A single phenylalanine sat in a loop at one side of this site on 7,8-dihydroneopterin aldolase from Nitriliruptoria, with a helix and a strand making up much of the remaining surface. The binder was a 115-residue nanobody, numbered here sequentially along its chain. All structures were modelled, so every effect on binding is a prediction rather than a measurement.

Target sequence: MGAGDRIELVGLRAYGRHGVQPEEHTRGQPFVVDVTLSVDLRGAGASDALRDTVDYGALADRVRAAITDTRFDLIEALAEHVAGLALDEPRVEEASVRVAKPHAPVPADVGEVAVSVTRSRESAS

Starting nanobody: QVQLQESGGGLVQPGGSLRLSCAASGSISSFNLMGWYRQPPGKQREWVATIYSSGSTNYADSVKGRFAISRDNAKNTVYLQMNDLKPEDTAVYYCNALKGSRYSWGQGTQVTVSS

Backbone model:
Amino acid sequence: MGAGDRIELVGLRAYGRHGVQPEEHTRGQPFVVDVTLSVDLRGAGASDALRDTVDYGALADRVRAAITDTRFDLIEALAEHVAGLALDEPRVEEASVRVAKPHAPVPADVGEVAVSVTRSRESAS
Amino acid sequence: QVQLQESGGGLVQPGGSLRLSCAASGSISSFNLMGWYRQPPGKQREWVATIYSSGSTNYADSVKGRFAISRDNAKNTVYLQMNDLKPEDTAVYYCNALKGSRYSWGQGTQVTVSS
């Protein structure tokens, strides 16, 4: 059963300008993104062939670019955008994305603000 | 099951315009978002534009100011108006949609920009 097979991109950190506060737009802040991809890895494990798996290096670069080169009011929208990028990879059946603001400008004393979304590919049949 | 069908691709000269359509098999008023991706020859797919249920839009920097995404809920169709087309816009264009927690993609339509 390949039901538990995953590829994980953990702790991807980059600066971005997401948020509703003016300082978030001009100064930016770090964001930390985790992406978990549900992918059947049995083929790649058996073949040792790069074409049988997800190019996670290329995906990581696309996610980094999403953090730096887009601008959303809400990290929910950034998380959704990253989920769409992950599911654009044909082998990915499900993607879970966590987006964190370790230094979010909120009035309470919290360690970080984060959102998580899980999205899947529509079944072929 | 959401099914998406792109149309409107073709051959166009640099500086020209083209409008792509993406017809959905269900009511797009219930979708969280719809968008366009493209795959240039020999390159990875890349995101182009997204339209949200609110009507808000977002664009890749490479197309900002030249492309416009819109929707017609009555026709269950999303459009991509492409103006000032350049050879680098040559690609297969794919529509996608998010309904609930599930993404669907269309089959793609070819756009070729060449003199």

Each variant was built on the baseline, meaning the best design so far, and compared with it. Changes always name binder residues.

The first variant changed Leu98 to Lys and Tyr103 to Ser, both in CDR3. Leu98 had rested against the target's Glu80 and Arg119. Tyr103 had hydrogen-bonded to target Glu80, packed against Gly84, Leu87 and Arg119, and paired its backbone with Ser120 and Glu122. The predicted effect was to reduce binding sharply. No reliable pose emerged, perhaps because serine could not fill the ring's place between helix and strand, though the lysine may also have mattered.

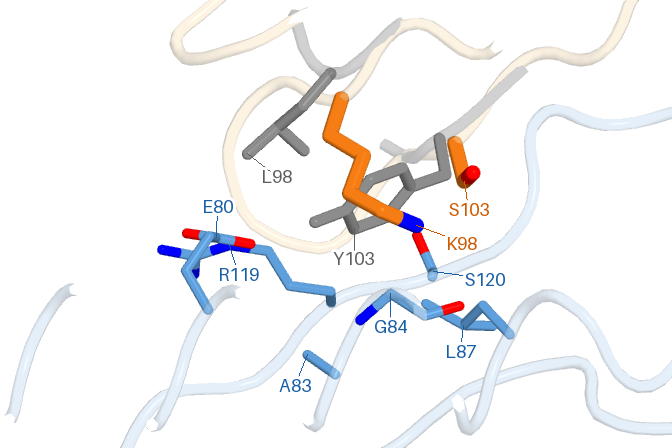
Tyr103 to Ser and Leu98 to Lys, laid onto the earlier pose near target Glu80, Leu87 and Arg119, with old side chains gray, new ones orange and target residues blue. Only one of the repeated predictions is pictured each time, with dashes for its possible hydrogen bonds; the discussion ignores those that don't recur across predictions.

Next, Leu98 to Ser was paired with Arg102 to Ser, replacing the leucine beside target Glu80 and Arg119 and an arginine that hydrogen-bonded to target Ser120. The complex was predicted to be far looser than the baseline. It could not be placed with confidence, and two small polar side chains may have left CDR3 too little packing.

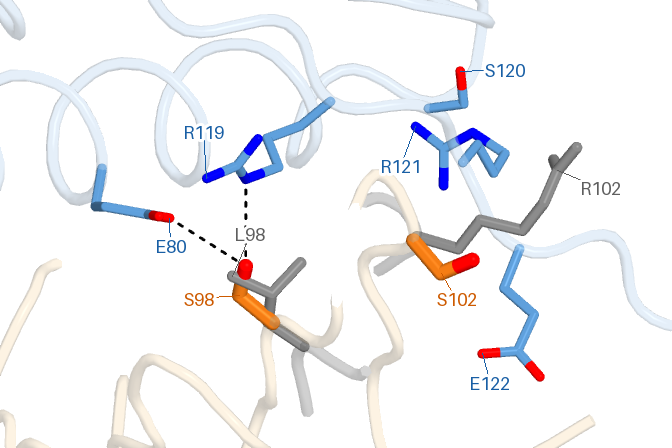
Leu98 to Ser and Arg102 to Ser, with target Glu80, Arg119 and Ser120.

Leu33 to Ile, at a CDR1 position touching target Glu80, came with Tyr103 to Phe, which removed the hydroxyl from the ring bonded to that glutamate. The model flagged this pair as probably looser than the baseline. Ile33 still touched Glu80, while Phe103 kept the backbone pairing and added target Ala83 to its packing. However, the ring's hydrogen bonds to Glu80 disappeared, as did Leu98's contact there, and that combined loss may have been the cost.

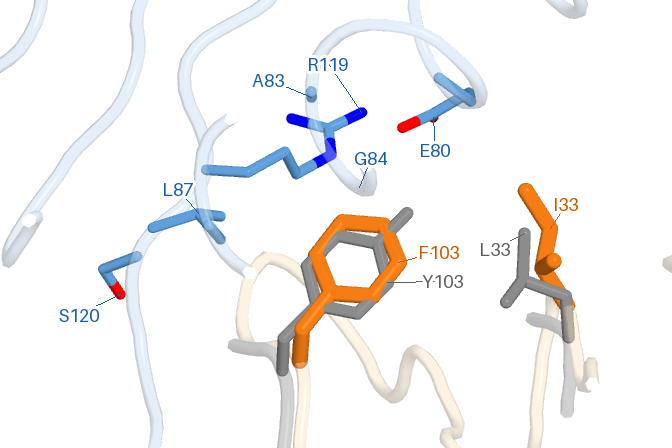
Tyr103 to Phe and Leu33 to Ile, with target Glu80, Ala83, Gly84 and Leu87.

Tyr103 to Phe was then combined with Tyr52 to Phe, in CDR2, where the tyrosine had only grazed target Phe72. These changes were predicted to help binding, and the variant became the baseline. Phe52 packed against target Phe72 and Ala77, and Phe103 again lay against Ala83, Gly84, Leu87 and Arg119. The binder's framework also gained contacts with target Arg62, Thr70 and Leu85. Plain rings plausibly suited these largely nonpolar patches, although neither change could be credited alone.

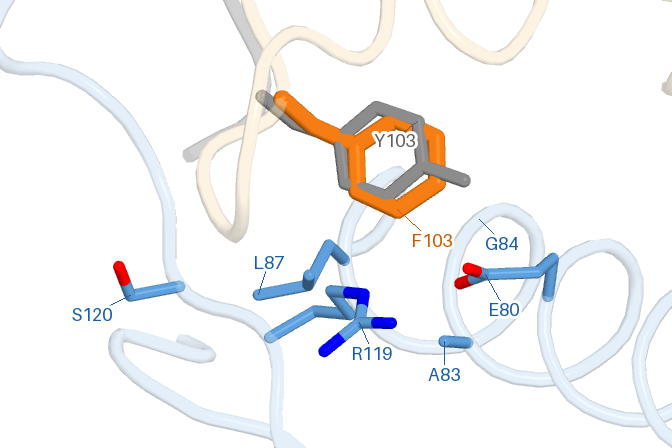
Tyr103 to Phe, with target Glu80, Ala83, Gly84, Leu87 and Arg119.

Arg102 to Lys and Phe103 to Ser altered neighbours along the target's strand. The arginine had bonded to target Ser120 and Arg121 and touched Glu122, while the ring had packed between that strand and the helix. Per the model, affinity probably fell steeply. No dependable pose was found, as with the earlier serine at 103, suggesting that this position needed bulk.

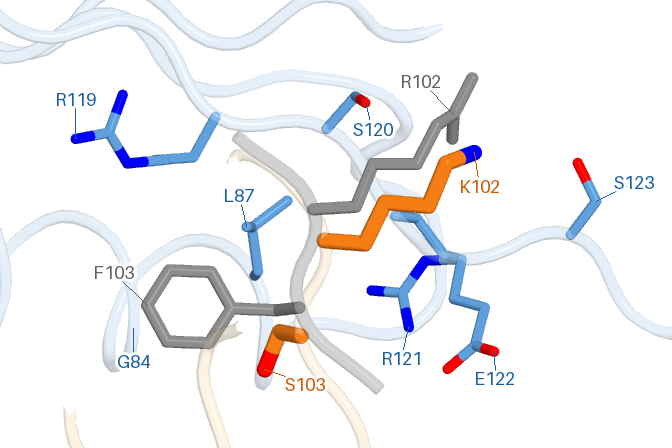
Phe103 to Ser and Arg102 to Lys, with target Leu87, Arg119, Ser120 and Glu122.

Leu98 to His and Arg102 to Gln replaced the leucine against target Glu80 and the arginine along Ser120 to Glu122. Their computed effect was to weaken binding greatly. With no trustworthy pose, the cause was uncertain, but this was another poor result involving the loss of Leu98.

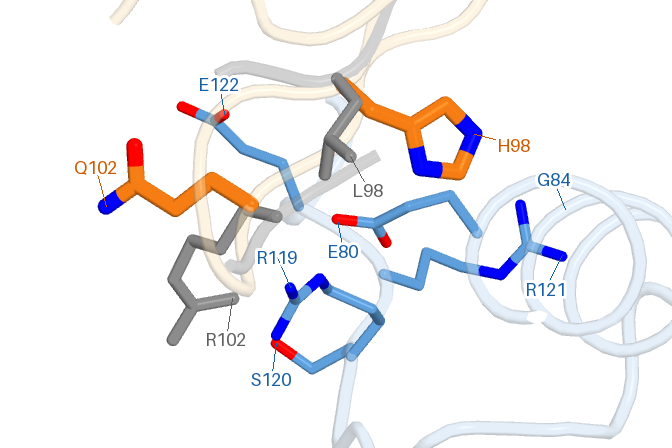
Arg102 to Gln and Leu98 to His, laid onto the earlier pose beside target Glu80, Ser120 and Glu122.

Asn58 to Glu, in CDR2, accompanied Ser104 to Ala, in CDR3. The asparagine had hydrogen-bonded to the backbone of target Arg71 and packed against Phe72, whereas the serine had just brushed Glu122. The modelled complex was likely much looser than the baseline. Its pose was unresolved, possibly because a longer, charged side chain could not reproduce the amide's fit.

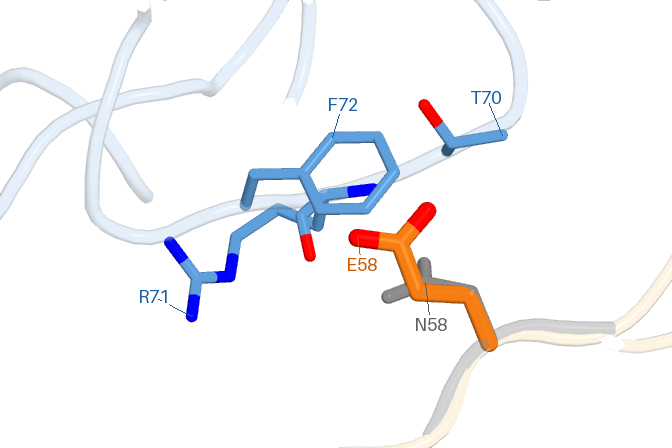
Asn58 to Glu, laid onto the earlier pose beside target Thr70, Arg71 and Phe72.

Asn58 to Arg and Ser104 to Asp placed a positive charge by target Arg71 and Phe72 and a negative one by Glu122. The prediction flagged them as probably far looser, again without a convincing pose. Since both charges at 58 fared badly, size or bonding geometry may have mattered more than sign, but Ser104 had changed both times too.

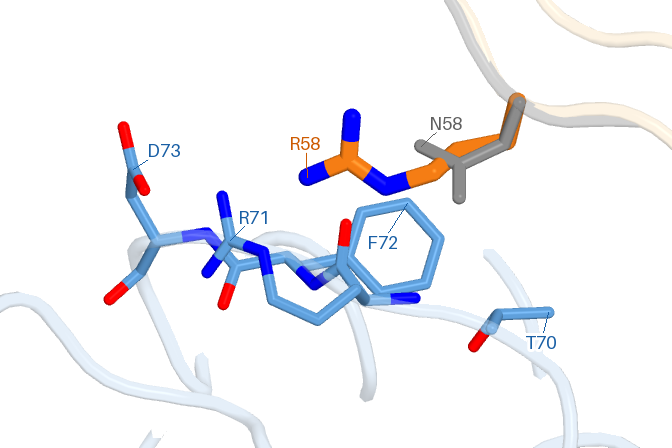
Asn58 to Arg, laid onto the earlier pose beside target Arg71, Phe72 and Asp73.

Leu33 to Asn and Gly100 to Ala changed residues that only skimmed target Glu80 and Arg119, respectively. The pair was predicted to hurt binding badly. Asn33 remained marginal, Ala100 made no lasting contact, and the binder's Gln44 lost its bond to target Arg62 while Arg45 gained one. These small shifts did not explain so large a drop.

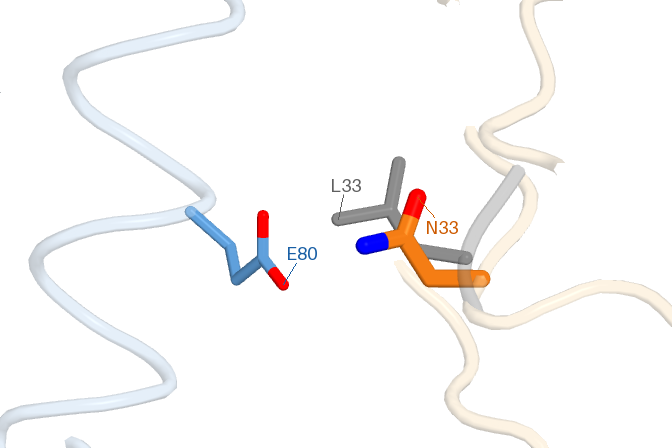
Leu33 to Asn, with target Glu80.

Leu33 to Ile returned alongside Arg102 to Val, at positions lightly touching target Glu80 and bonding to Ser120 and Arg121. Per the model, affinity was probably unaltered, and the baseline stayed. Ile33 packed against Glu80, and Val102 against Arg121 and Glu122. The arginine's hydrogen bonds therefore looked dispensable, perhaps because valine suits an extended backbone.

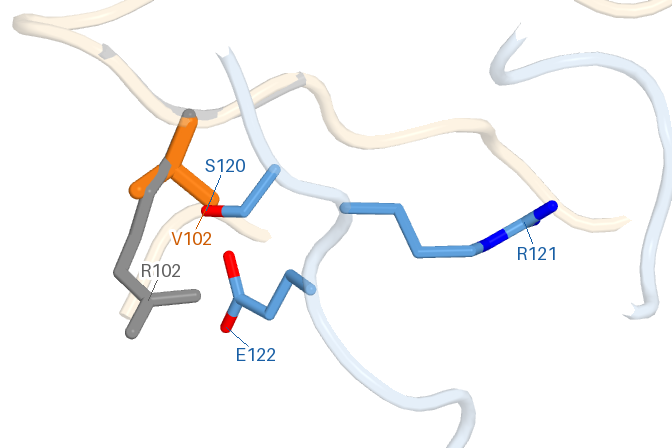
Arg102 to Val, with target Ser120, Arg121 and Glu122.

Asn32 to Gly, in CDR1, and Thr50 to Ile, in CDR2, replaced polar residues in faint contact with target Glu80 and His81, respectively. The predicted effect was to improve binding, and both changes entered the baseline. Gly32 held no steady contact, but Ile50 packed against target Phe72 and His81, Leu33 settled against Glu80, and Asn58 reached Thr70. A larger hydrophobic side chain probably filled space beside the two rings, though the glycine may have helped the loop adjust.

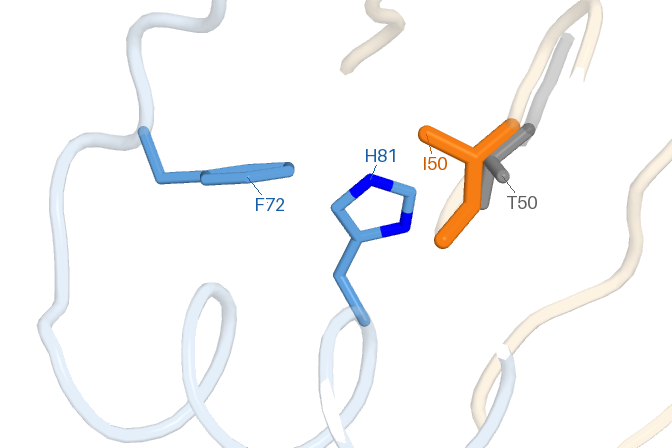
Thr50 to Ile, with target Phe72 and His81.

Leu33 to Asn was tried with Tyr59 to His, in CDR2. The leucine now packed against target Glu80, and the tyrosine grazed Asp69. This complex was predicted to be far looser than the baseline. Asn33 scarcely reached Glu80, His59 had no stable contact, and framework contacts with target Leu85, Leu87 and Glu122 were lost. Two poor results with Asn33 suggested that the position preferred a hydrophobic residue.

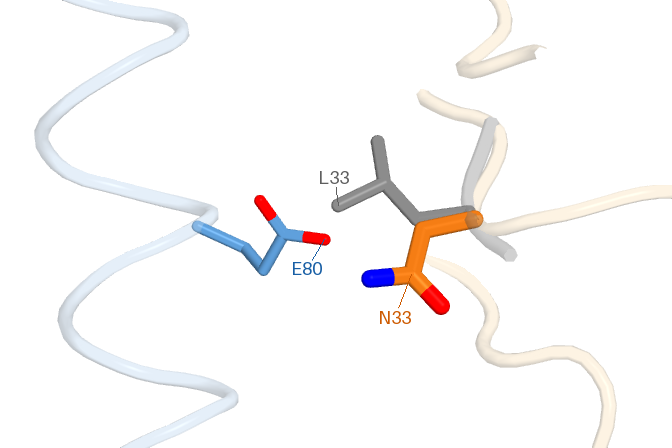
Leu33 to Asn, with target Glu80.

Phe52 to Tyr and Phe103 to Tyr restored hydroxyls to the rings lying against target Phe72 and Ala77 and against Ala83, Gly84, Leu87 and Arg119. The model flagged the variant as probably looser. Both rings kept their packing, and they gained hydrogen bonds to the backbones of target Ala77 and Glu80, respectively. Those bonds may not have repaid the cost of stripping water from the hydroxyls.

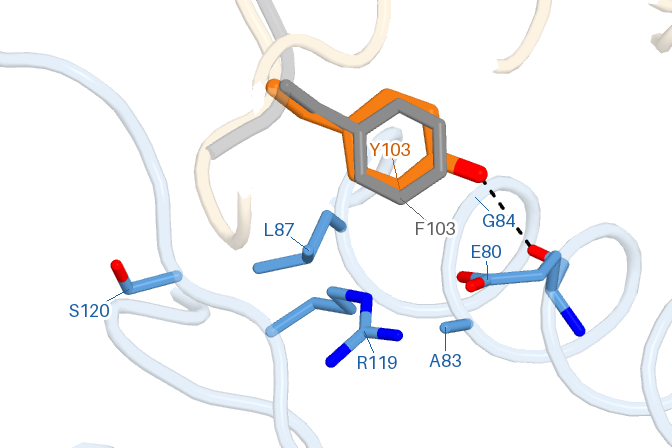
Phe103 to Tyr, with target Glu80, Ala83, Gly84 and Leu87.

Ser101 to Asp and Arg102 to Tyr changed a CDR3 serine whose backbone paired with target Ser120 and an arginine that by now only packed against Glu122. The changes were predicted to be neutral for binding and were not kept. Asp101 preserved the pairing and formed a salt bridge with target Arg119, while Tyr102 lay against Ser120 and Glu122. Competition from water may have left the salt bridge worth little.

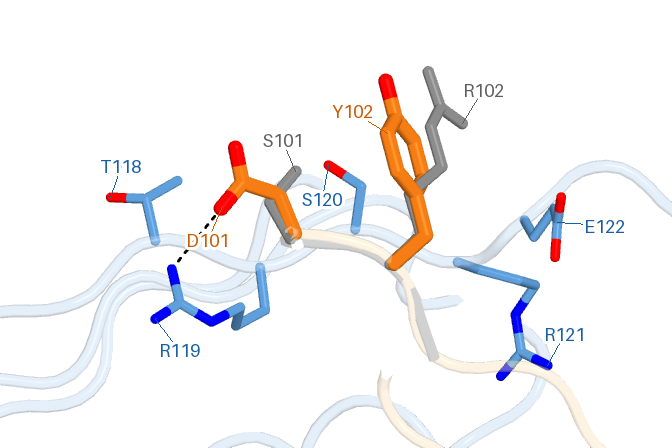
Arg102 to Tyr and Ser101 to Asp, with target Arg119, Ser120 and Glu122.

Phe52 to Tyr was then paired with Ser101 to Asp, altering the ring against target Phe72 and Ala77 and the serine opposite Ser120. Per the model, affinity probably did not change, so the baseline stood. Tyr52 again bonded to Ala77's backbone, and Asp101 kept its backbone pairing without the salt bridge. This hinted that the penalty for restoring both tyrosines had come mainly from position 103.

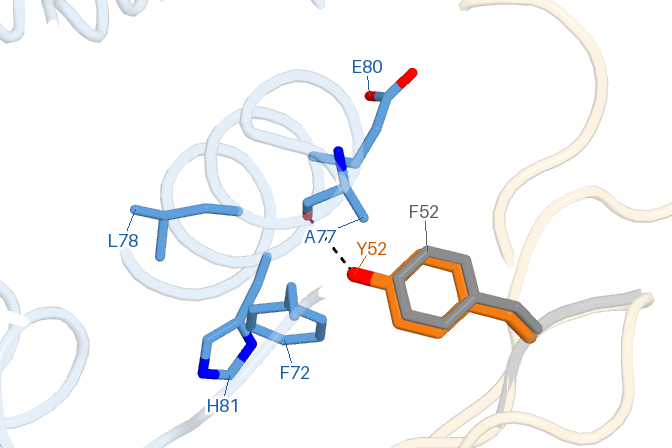
Phe52 to Tyr, with target Phe72, Ala77 and His81.

Leu98 to Phe and Ser101 to Lys enlarged the residues touching target Glu80 and Ser120. Their computed effect was a large reduction in binding. Phe98 spread across target Glu80, Ala83, Gly84, Leu87 and Arg119, and Lys101 lay against Arg119, but framework contacts with Asp69 and Glu122 vanished. The new ring may have crowded Phe103's patch, and the lysine brought like charges together.

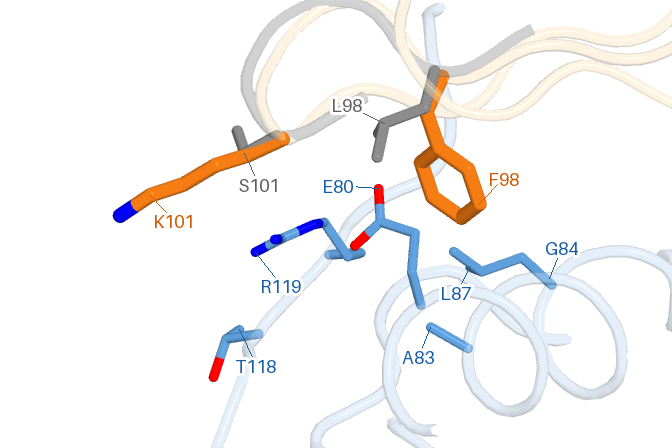
Leu98 to Phe and Ser101 to Lys, with target Glu80, Leu87 and Arg119.

Leu98 to Phe was also combined with Arg102 to Lys, at the positions packing against target Glu80 and Glu122. The complex was again predicted to be much looser. Lys102 kept its packing and bonded to target Ser120, but Phe98 covered the same broad patch while Phe103 lost Ala83 and Arg119. That supported the idea of two rings competing for one space.

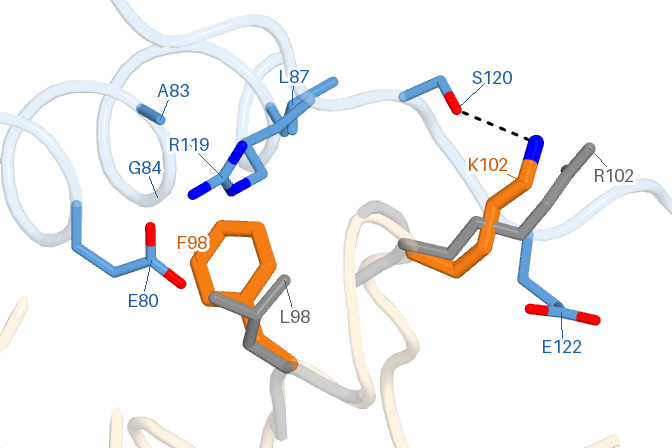
Leu98 to Phe and Arg102 to Lys, with target Ala83, Arg119, Ser120 and Glu122.

Leu33 to Ala and Ser104 to Arg replaced the leucine against target Glu80 and a serine now hydrogen-bonded to Glu122. The prediction flagged the pair as probably far looser, and no credible pose formed. Lost packing at 33 or excess bulk at 104 could have been responsible.

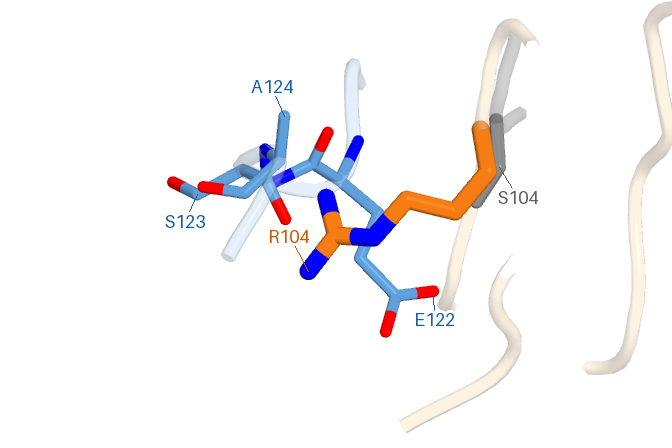
Ser104 to Arg, laid onto the earlier pose beside target Glu122, Ser123 and Ala124.

The best design overall thus carried Asn32 to Gly, Thr50 to Ile, Tyr52 to Phe and Tyr103 to Phe. It was predicted to bind far better than the starting nanobody, with a confidently modelled interface.

Final nanobody: QVQLQESGGGLVQPGGSLRLSCAASGSISSFGLMGWYRQPPGKQREWVAIIFSSGSTNYADSVKGRFAISRDNAKNTVYLQMNDLKPEDTAVYYCNALKGSRFSWGQGTQVTVSS

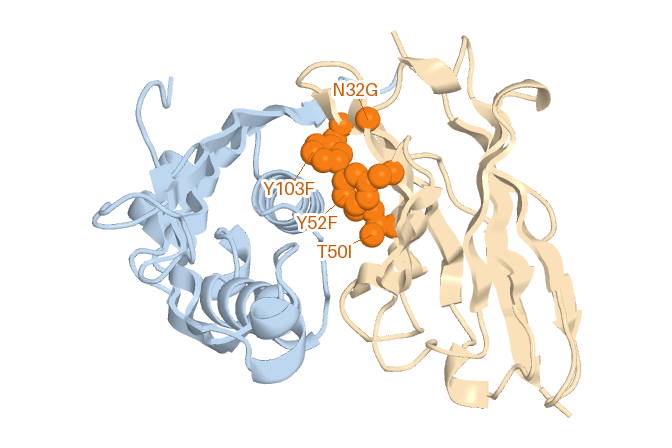
The whole final complex, with the target pale blue, the binder pale orange and side chains that differ from the start as orange spheres.

The predictions favored hydrophobic packing in two places. One was around target Phe72, Ala77 and His81, met by isoleucine at binder position 50 and an aromatic ring at 52. The other lay between target Ala83, Gly84, Leu87 and Arg119, met by a ring at 103, preferably phenylalanine in the final setting. Binder positions 101 and 103 also paired their backbones with the target's strand, while the unchanged framework residues Tyr37, Arg45, Trp47 and Trp105 held the helix from His81 to Asp88.

Around these, the predictions favored leucine at 98, leucine or possibly isoleucine at 33, asparagine at 58 and serine at 104. Position 102 accepted valine or tyrosine, and 101 accepted aspartate. They argued against serine at 103, a second ring or a polar residue at 98, small or polar residues at 33, and long charged ones at 58. Because changes always came in pairs, each preference remained an inference, but added hydrogen bonds and salt bridges were no guarantee of better predicted binding.